The binder covered a surface of the bacterial PTS sugar transporter subunit IIA formed by two helices, the neighboring loops and a little exposed strand, where nonpolar side chains lay among histidines and arginines. It was a 74-residue minibinder that faced this surface with its second and third helices.

Target sequence: MKIEDILNKQRTCVFLSSQNKKDIIAELIGLMVKDGLITDGRELLDSAMEREGLMSTGIGKGVAIPHGRTKGLKKMTGAFGLCRNKIDFGSLDGQPVQIFFFIATPQSIIADHVKALALVSRLLNREDIRARLLAADDPQKVMDIFMEAEKGEVR

Starting binder sequence: MSTEEEFKEVLRKAKKFLKENKDEMSEDLKEVTRFLISFIEYQLKNSPDDKVGAILIIIAFLDIVDYYIHGEQN

The two are predicted to dock like this:
């Protein structure tokens, strides 16, 4: 599985404007609605917020991987966002979050979901990648950073 | 609890979950649970102090269990 299998520049935003966990997740889902993947994001938002209630998806070092399930999708897909505001996400390391990778999964597909979590976390655990992403000023730059990181190149 | 102890605890729980439920689990769910077990074993051998990795496996294990309860048992 590669990042470009689940993310594109249309579902990438480098200026998320929200101030809290729920609104950030809603804004990320909105990218999927705007890209035409789902018609109504309410089920997905409710699912994602229920999942956050079990345990925060803030994995530390300023990164969160919020996720939810919906009957409205045929295949797993994602949205990516950067927020200049530092968001309290309840992360276990106590740090606020600025880097968000949202993963939406069809109700019946679990194997790809876990593989996507592992892929995204592996890339975002690298400090050099996080620093480059935080400096990115457009969605294509974000996509370039991810694709370069998958090829094993480090800048 | 140390990060290594967290890896070991999730490994024990994942192995127990697989052992106790495999006859009722779909092949996809068994495959991904085995993948998670292998990933934890790899982390314990190579990066036992990786806190982000430990958080990830907890998140992934909770997702697998939740899928089983709500997706397999309904």
């Amino acid at each position: 599985m590669k990042i470009e299998d689940i993310l594109n520049k249309q579902r990438t935003c480098v200026f998320l404007s929200s101030q809290n966990k729920k609104d950030i997740i809603a804004e990320l889902i909105g990218l999927m609605v705007k890209d035409g993947l789902i018609t109504d994001g309410r089920e997905l938002l409710d699912s994602a917020m229920e999942r956050e209630g079990l345990m925060s998806t803030g994995i530390g070092k300023g990164v969160a991987i919020p996720h939810g399930r919906t009957k409205g999708l045929k295949k797993m897909t994602g949205a990516f966002g950067l927020c200049r505001n530092k968001i309290d996400f309840g992360s276990l390391d106590g740090q606020p979050v600025q880097i968000f990778f949202f993963i939406a999964t069809p109700q019946s597909i679990i194997a790809d979901h876990v593989k996507a979590l592992a892929l995204v976390s592996r890339l975002l655990n690298r400090e050099d990648i996080r620093a480059r992403l935080l400096a990115a000023d457009d969605p294509q730059k974000v996509m370039d950073i991810f694709m370069e990181a998958e090829k094993g190149e480090v800048r | 609890m140390s990060t290594e102890e967290e890896f070991k605890e999730v490994l024990r729980k994942a192995k127990k979950f697989l052992k106790e439920n495999k006859d009722e689990m779909s092949e996809d769910l068994k495959e991904v649970t085995r993948f998670l077990i292998s990933f934890i074993e790899y982390q314990l051998k190579n990066s036992p102090d990786d806190k982000v990795g430990a958080i990830l496996i907890i998140i992934a294990f909770l997702d697998i269990v939740d899928y089983y309860i709500h997706g397999e048992q309904n």

All structures and effects on binding were computed rather than measured, and may be mistaken. Each step mutated the parent, meaning the best design up to that point, and was compared with it.

Step 1 introduced D63E in helix 3, and the modelled interaction became much weaker. Binder D63 had formed a salt bridge with target R51 and hydrogen bonds with target H67 and H113. With glutamate, the binder could not be placed reliably. Since the charge was conserved, the extra methylene probably spoiled the fit of the carboxylate among these partners.

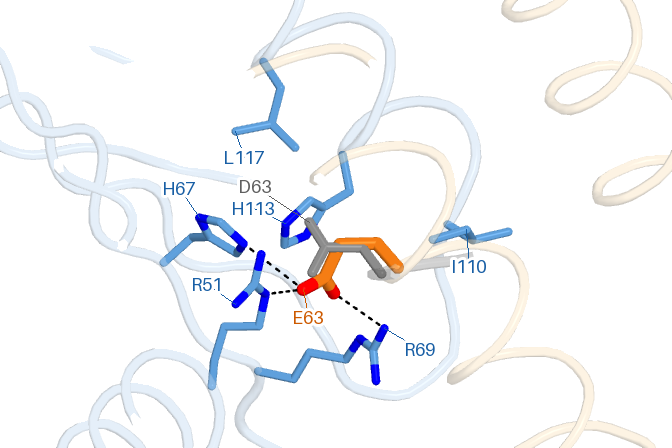
D63E beside target R51, H67 and H113, with the old side chain in gray, the new one in orange and target residues in blue. Only one of the repeated predictions is pictured each time, with dashes for its possible hydrogen bonds; the discussion ignores those that don't recur across predictions.

Step 2 combined D63H and Y67R, a pair strongly disfavored by the calculation. Binder Y67, one turn beyond D63, had rested on target S108 and I110 and hydrogen-bonded to the S108 backbone. No dependable binding mode emerged. Removing an acid and adding a base near target R51 and R69 may have been electrostatically costly, although the two mutations were not separated.

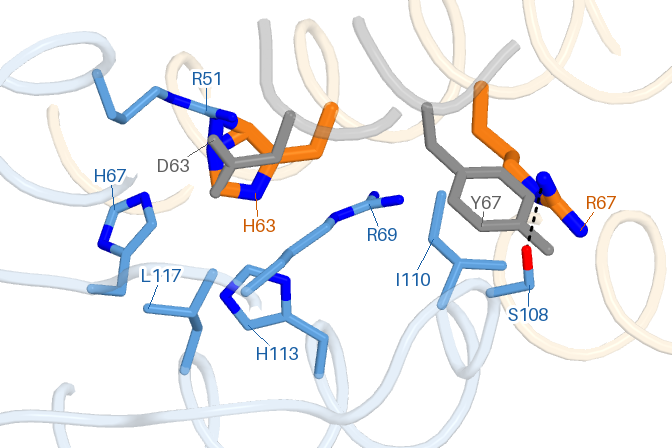
D63H and Y67R with target R51, H67, R69, S108, I110 and H113.

In step 3, V52S and L62S in helix 3 left predicted affinity about the same, and neither was kept. Binder V52 had touched target I59, K61 and N125, whereas serine hydrogen-bonded to the backbone of target I59. At binder position 62, contact with target M55 gave way to a marginal approach to target R51. The hydrogen bond may have offset the lost packing, or that packing may have mattered little.

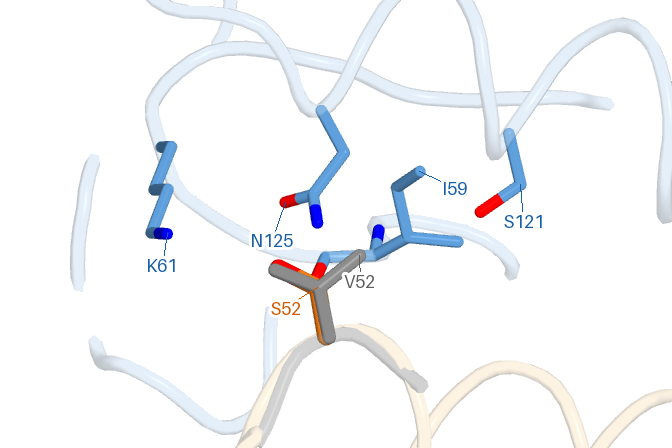
V52S with target I59, K61, S121 and N125.

The predicted effect of step 4, D50Y with Y67K, was strongly negative. Binder D50, in the loop before helix 3, had only grazed target N125, while Y67 had both packed and hydrogen-bonded. The variant's placement was too uncertain to interpret. Replacing the ring with a positive charge near target R69 was a plausible cause, but the loop mutation could have contributed.

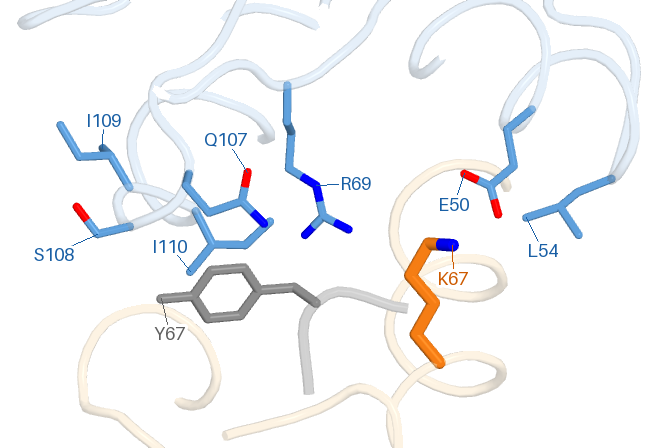
Y67K, with the variant laid onto the parent's pose, near target R69, S108 and I110.

Step 5 placed G71V near the end of helix 3, and predicted affinity was much higher. Glycine had made no consistent contact, and valine only brushed target Q107. Elsewhere, the backbone of binder I59 gained a hydrogen bond to target R51, and binder D66 lost its salt bridge with target R69. These contacts did not readily explain so large a gain; replacing a flexible glycine may have steadied the helix. This variant became the parent.

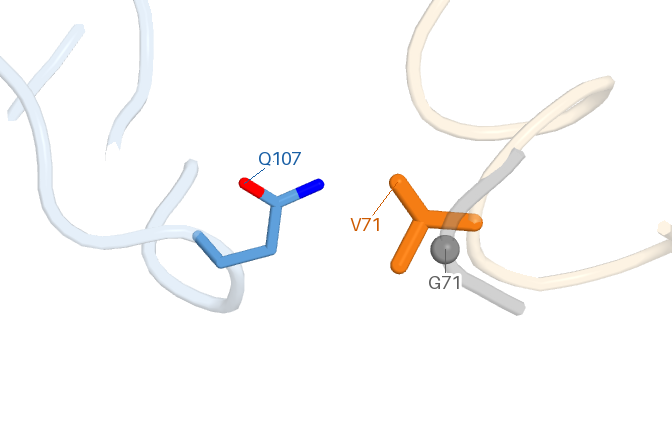
G71V beside target Q107.

With Y67Q in step 6, the modelled interaction grew much weaker. The tyrosine had lain against target R69, S108 and I110. Glutamine kept only I110 of these and hydrogen-bonded to the backbone of target Q107 instead of S108. Binder D66 regained its salt bridge and V71 settled against target Q107, but the backbone bond to target R51 disappeared. A substitute hydrogen bond apparently could not make up for the broad aromatic surface.

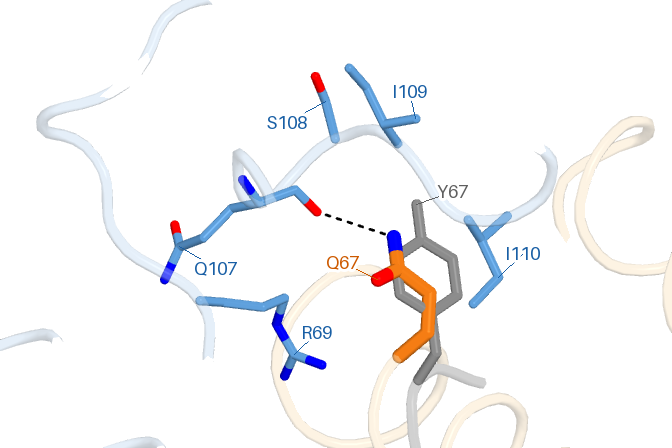
Y67Q with target R69, Q107, S108 and I110.

Step 7, L29Y in helix 2, lowered predicted affinity sharply. Both side chains contacted target I110, so the visible differences lay elsewhere. Binder Y67 lost its packing and hydrogen bond at target S108 and touched target T105, while binder D66 and V71 engaged target R69 and Q107, respectively. The larger residue may have pushed Y67 out of position.

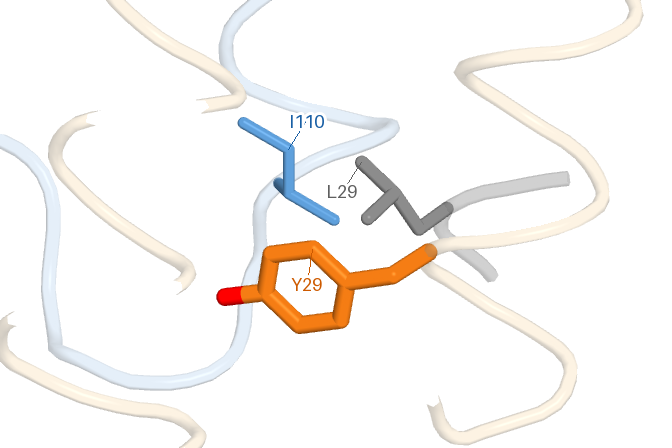
L29Y beside target I110.

The calculation strongly favored step 8, G53Q, early in helix 3. Where glycine had lacked a stable partner, glutamine reached target S121 and formed a hydrogen bond. Binder L36 and A60 also came against target V114, and binder F39 against target A118. An amide suited to the serine hydroxyl, together with a greater helical tendency, probably seated both binder helices more closely. G53Q joined G71V in the parent.

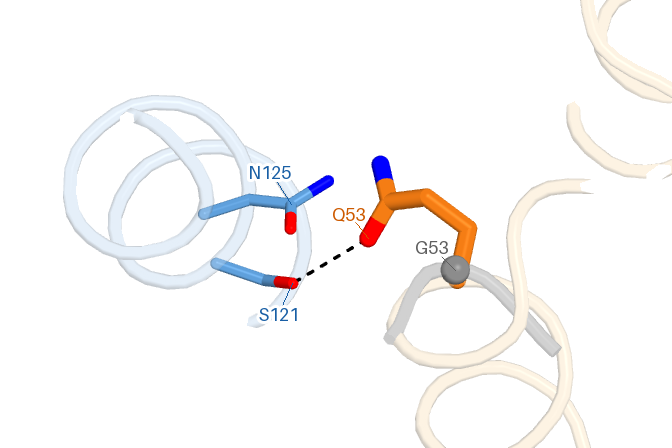
G53Q with target S121 and N125.

Step 9 paired V32F with F35Q in helix 2 and had a large negative predicted effect. At binder position 32, phenylalanine retained target I110 but exchanged V114 for A111. Binder F35 had covered target V114 and K115, whereas glutamine made no lasting contact. Binder L36 and F39 lost their packing, and D50 lost a hydrogen bond to target N125. Added bulk at one site, lost nonpolar surface at the other, or both may have loosened the helix.

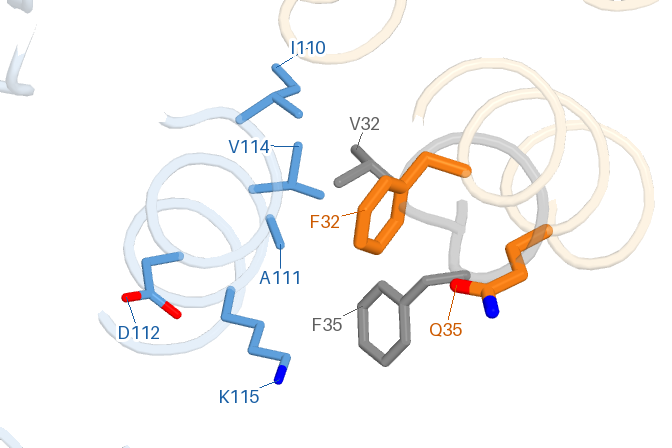
V32F and F35Q with target I110, A111, V114 and K115.

In step 10, V32A and I58K made the modelled interaction stronger. Alanine touched target I110 and A111, and the lysine in helix 3 lay against target M55, as isoleucine had. Binder D28 gained packing with target I110 and hydrogen bonds to the backbone of I110 and A111. Binder L36 and A60 left target V114, and D66 drew back from target L54. The smaller residue may have let D28 approach the start of the target helix, where exposed backbone amides suit a carboxylate, but neither mutation was tested alone. Both were carried forward.

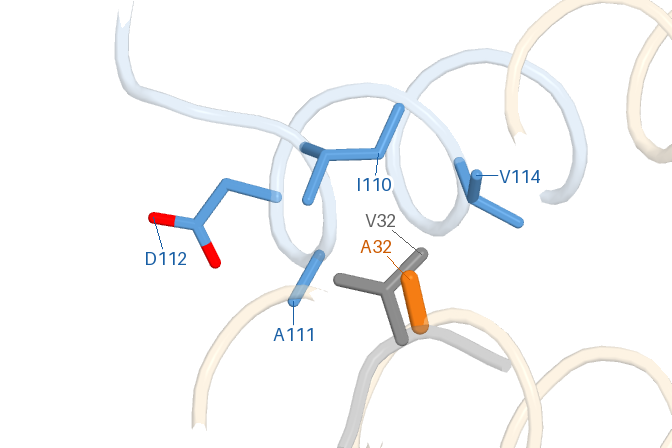
V32A with target I110, A111, D112 and V114.

N46Y and I55T, in step 11, were roughly neutral in the calculation and were not retained. Binder position 46, in helix 2, had no persistent target contact with either residue. In helix 3, I55 had spanned target I59 and L92, and the smaller threonine kept only I59. The L92 contact therefore seemed dispensable.

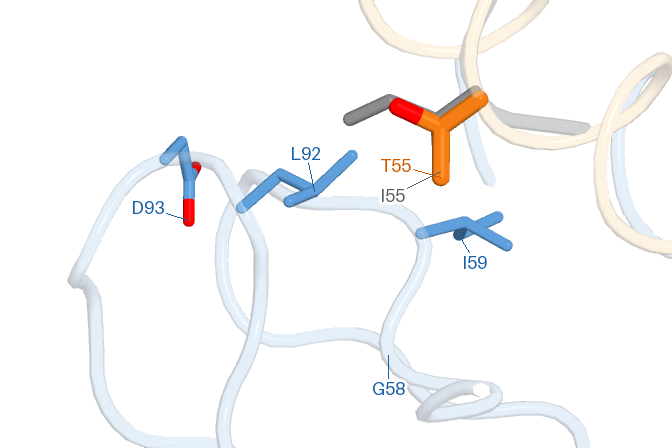
I55T with target G58, I59, L92 and D93.

Step 12 brought D66L into helix 3 with no appreciable change in predicted affinity, so the parent stood. Aspartate had scarcely reached target L54. Leucine packed against it, but binder L62 lost its own contact with that residue, suggesting that one nonpolar contact had simply replaced another.

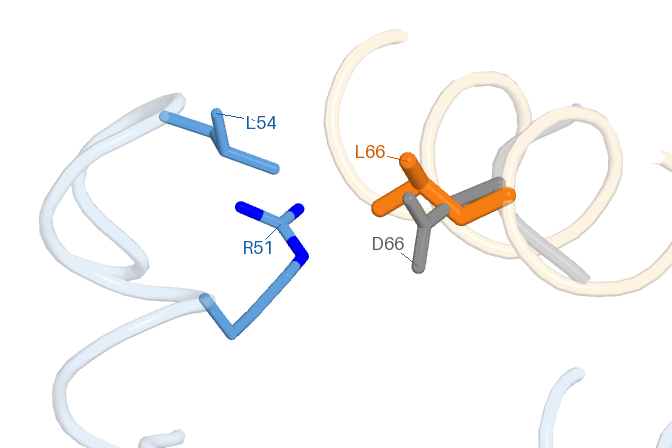
D66L with target R51 and L54.

After L56F in step 13, the modelled interaction was about as strong as before, and leucine was kept. Both residues at this helix 3 position lay on target L117, A118 and S121. The patch appeared to accommodate a ring without rewarding the added size.

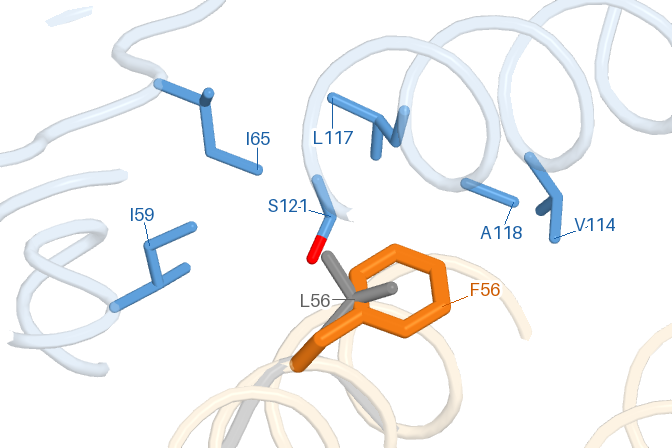
L56F with target I59, I65, L117, A118 and S121.

Step 14, V52P with L62I, was neither favored nor disfavored by the calculation, and the parent was unchanged. Proline kept target K61 and N125 but lost target I59, which binder L56 picked up. Isoleucine matched leucine's contacts with target R51, L54 and M55. Proline was probably tolerated because it sat at the start of helix 3, where its missing amide hydrogen costs little.

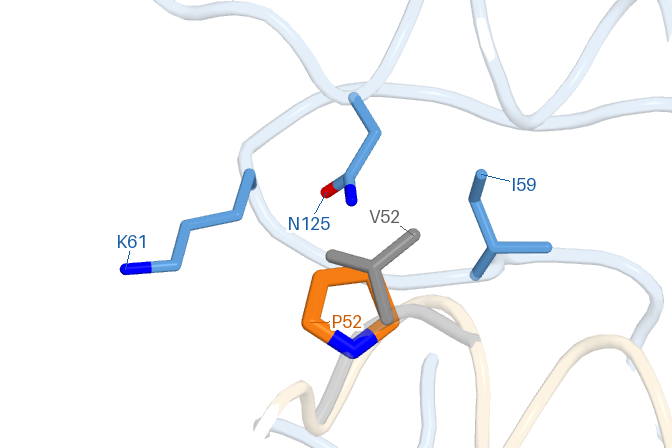
V52P with target I59, K61 and N125.

Predicted affinity was lower with A60K in step 15. Alanine, midway along helix 3, had only skimmed target V114 and L117, while lysine pressed against both and against A118. However, binder Q53 lost its hydrogen bond to target S121, F39 lost target A118, and L56 lost target L117. The long, charged side chain likely crowded a nonpolar region and displaced more useful contacts.

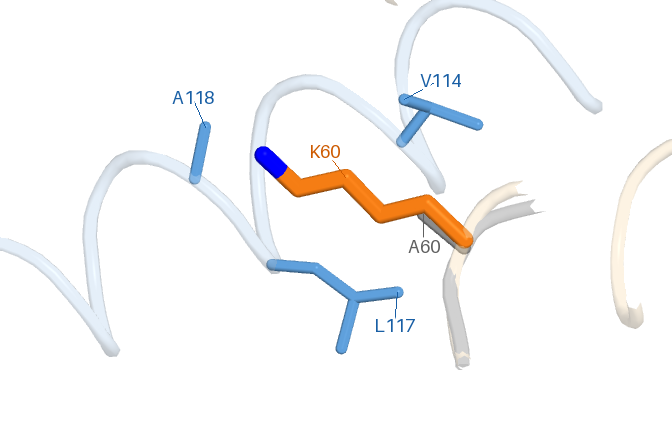
A60K with target V114, L117 and A118.

Step 16 introduced V52G, whose predicted effect was negligible, and it was not adopted. Valine's packing was reduced to glancing contacts with target I59 and N125, and binder L56 lost target A118. Together with the serine and proline variants, this suggested that the side chain at position 52 contributed little.

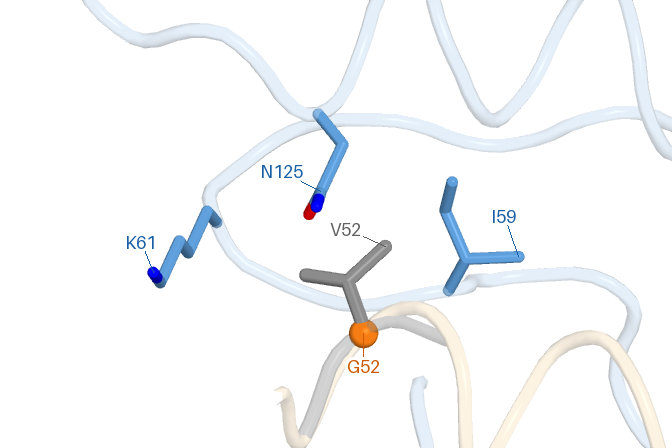
V52G with target I59, K61 and N125.

In step 17, L56M left the modelled interaction essentially unchanged and did not replace the parent. Methionine covered target L117, A118 and S121, as leucine and phenylalanine had, consistent with a site that accepted nonpolar side chains of several shapes.

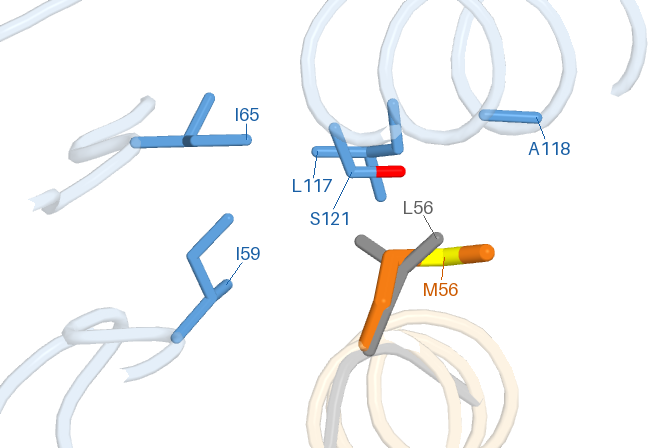
L56M with target I59, I65, L117, A118 and S121.

The best design of the series was that of step 10, carrying V32A, G53Q, I58K and G71V. Its predicted affinity was much higher than that of the starting binder, and its interface was modelled with confidence.

Final binder sequence: MSTEEEFKEVLRKAKKFLKENKDEMSEDLKEATRFLISFIEYQLKNSPDDKVQAILIKIAFLDIVDYYIHVEQN

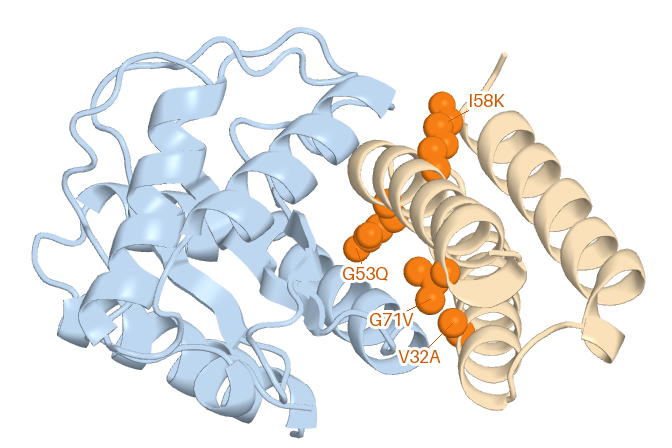
The whole final complex, with the target in pale blue, the binder in pale orange and the side chains that differ from the start as orange spheres.

Overall, the predictions favored a binder with two anchors on helix 3: a short acid at position 63, facing target R51, H67 and H113, and a tyrosine at 67, lying across target R69, S108 and I110. They also favored glutamine at 53, within reach of target S121, and valine at 71, each in place of a helical glycine. On helix 2, the preferred arrangement placed leucine at 29 against target I110, phenylalanine at 35 over target V114, and alanine at 32, with binder D28 bonded to the target backbone. The evidence for positions 32 and 35, as for lysine at 58, came only from paired mutations.

Binder position 56 accepted each sizeable nonpolar residue tried, and positions 46, 52, 55, 62 and 66 tolerated substitution without predicted gain. The calculation disfavored lengthening the acid at 63, every variant lacking the tyrosine at 67, a bulky ring at 29 and a long, charged residue at 60. Added contacts were not enough in themselves, as the variants at 29 and 60 gained some while disrupting the hydrogen bonds to target S108 and S121, respectively.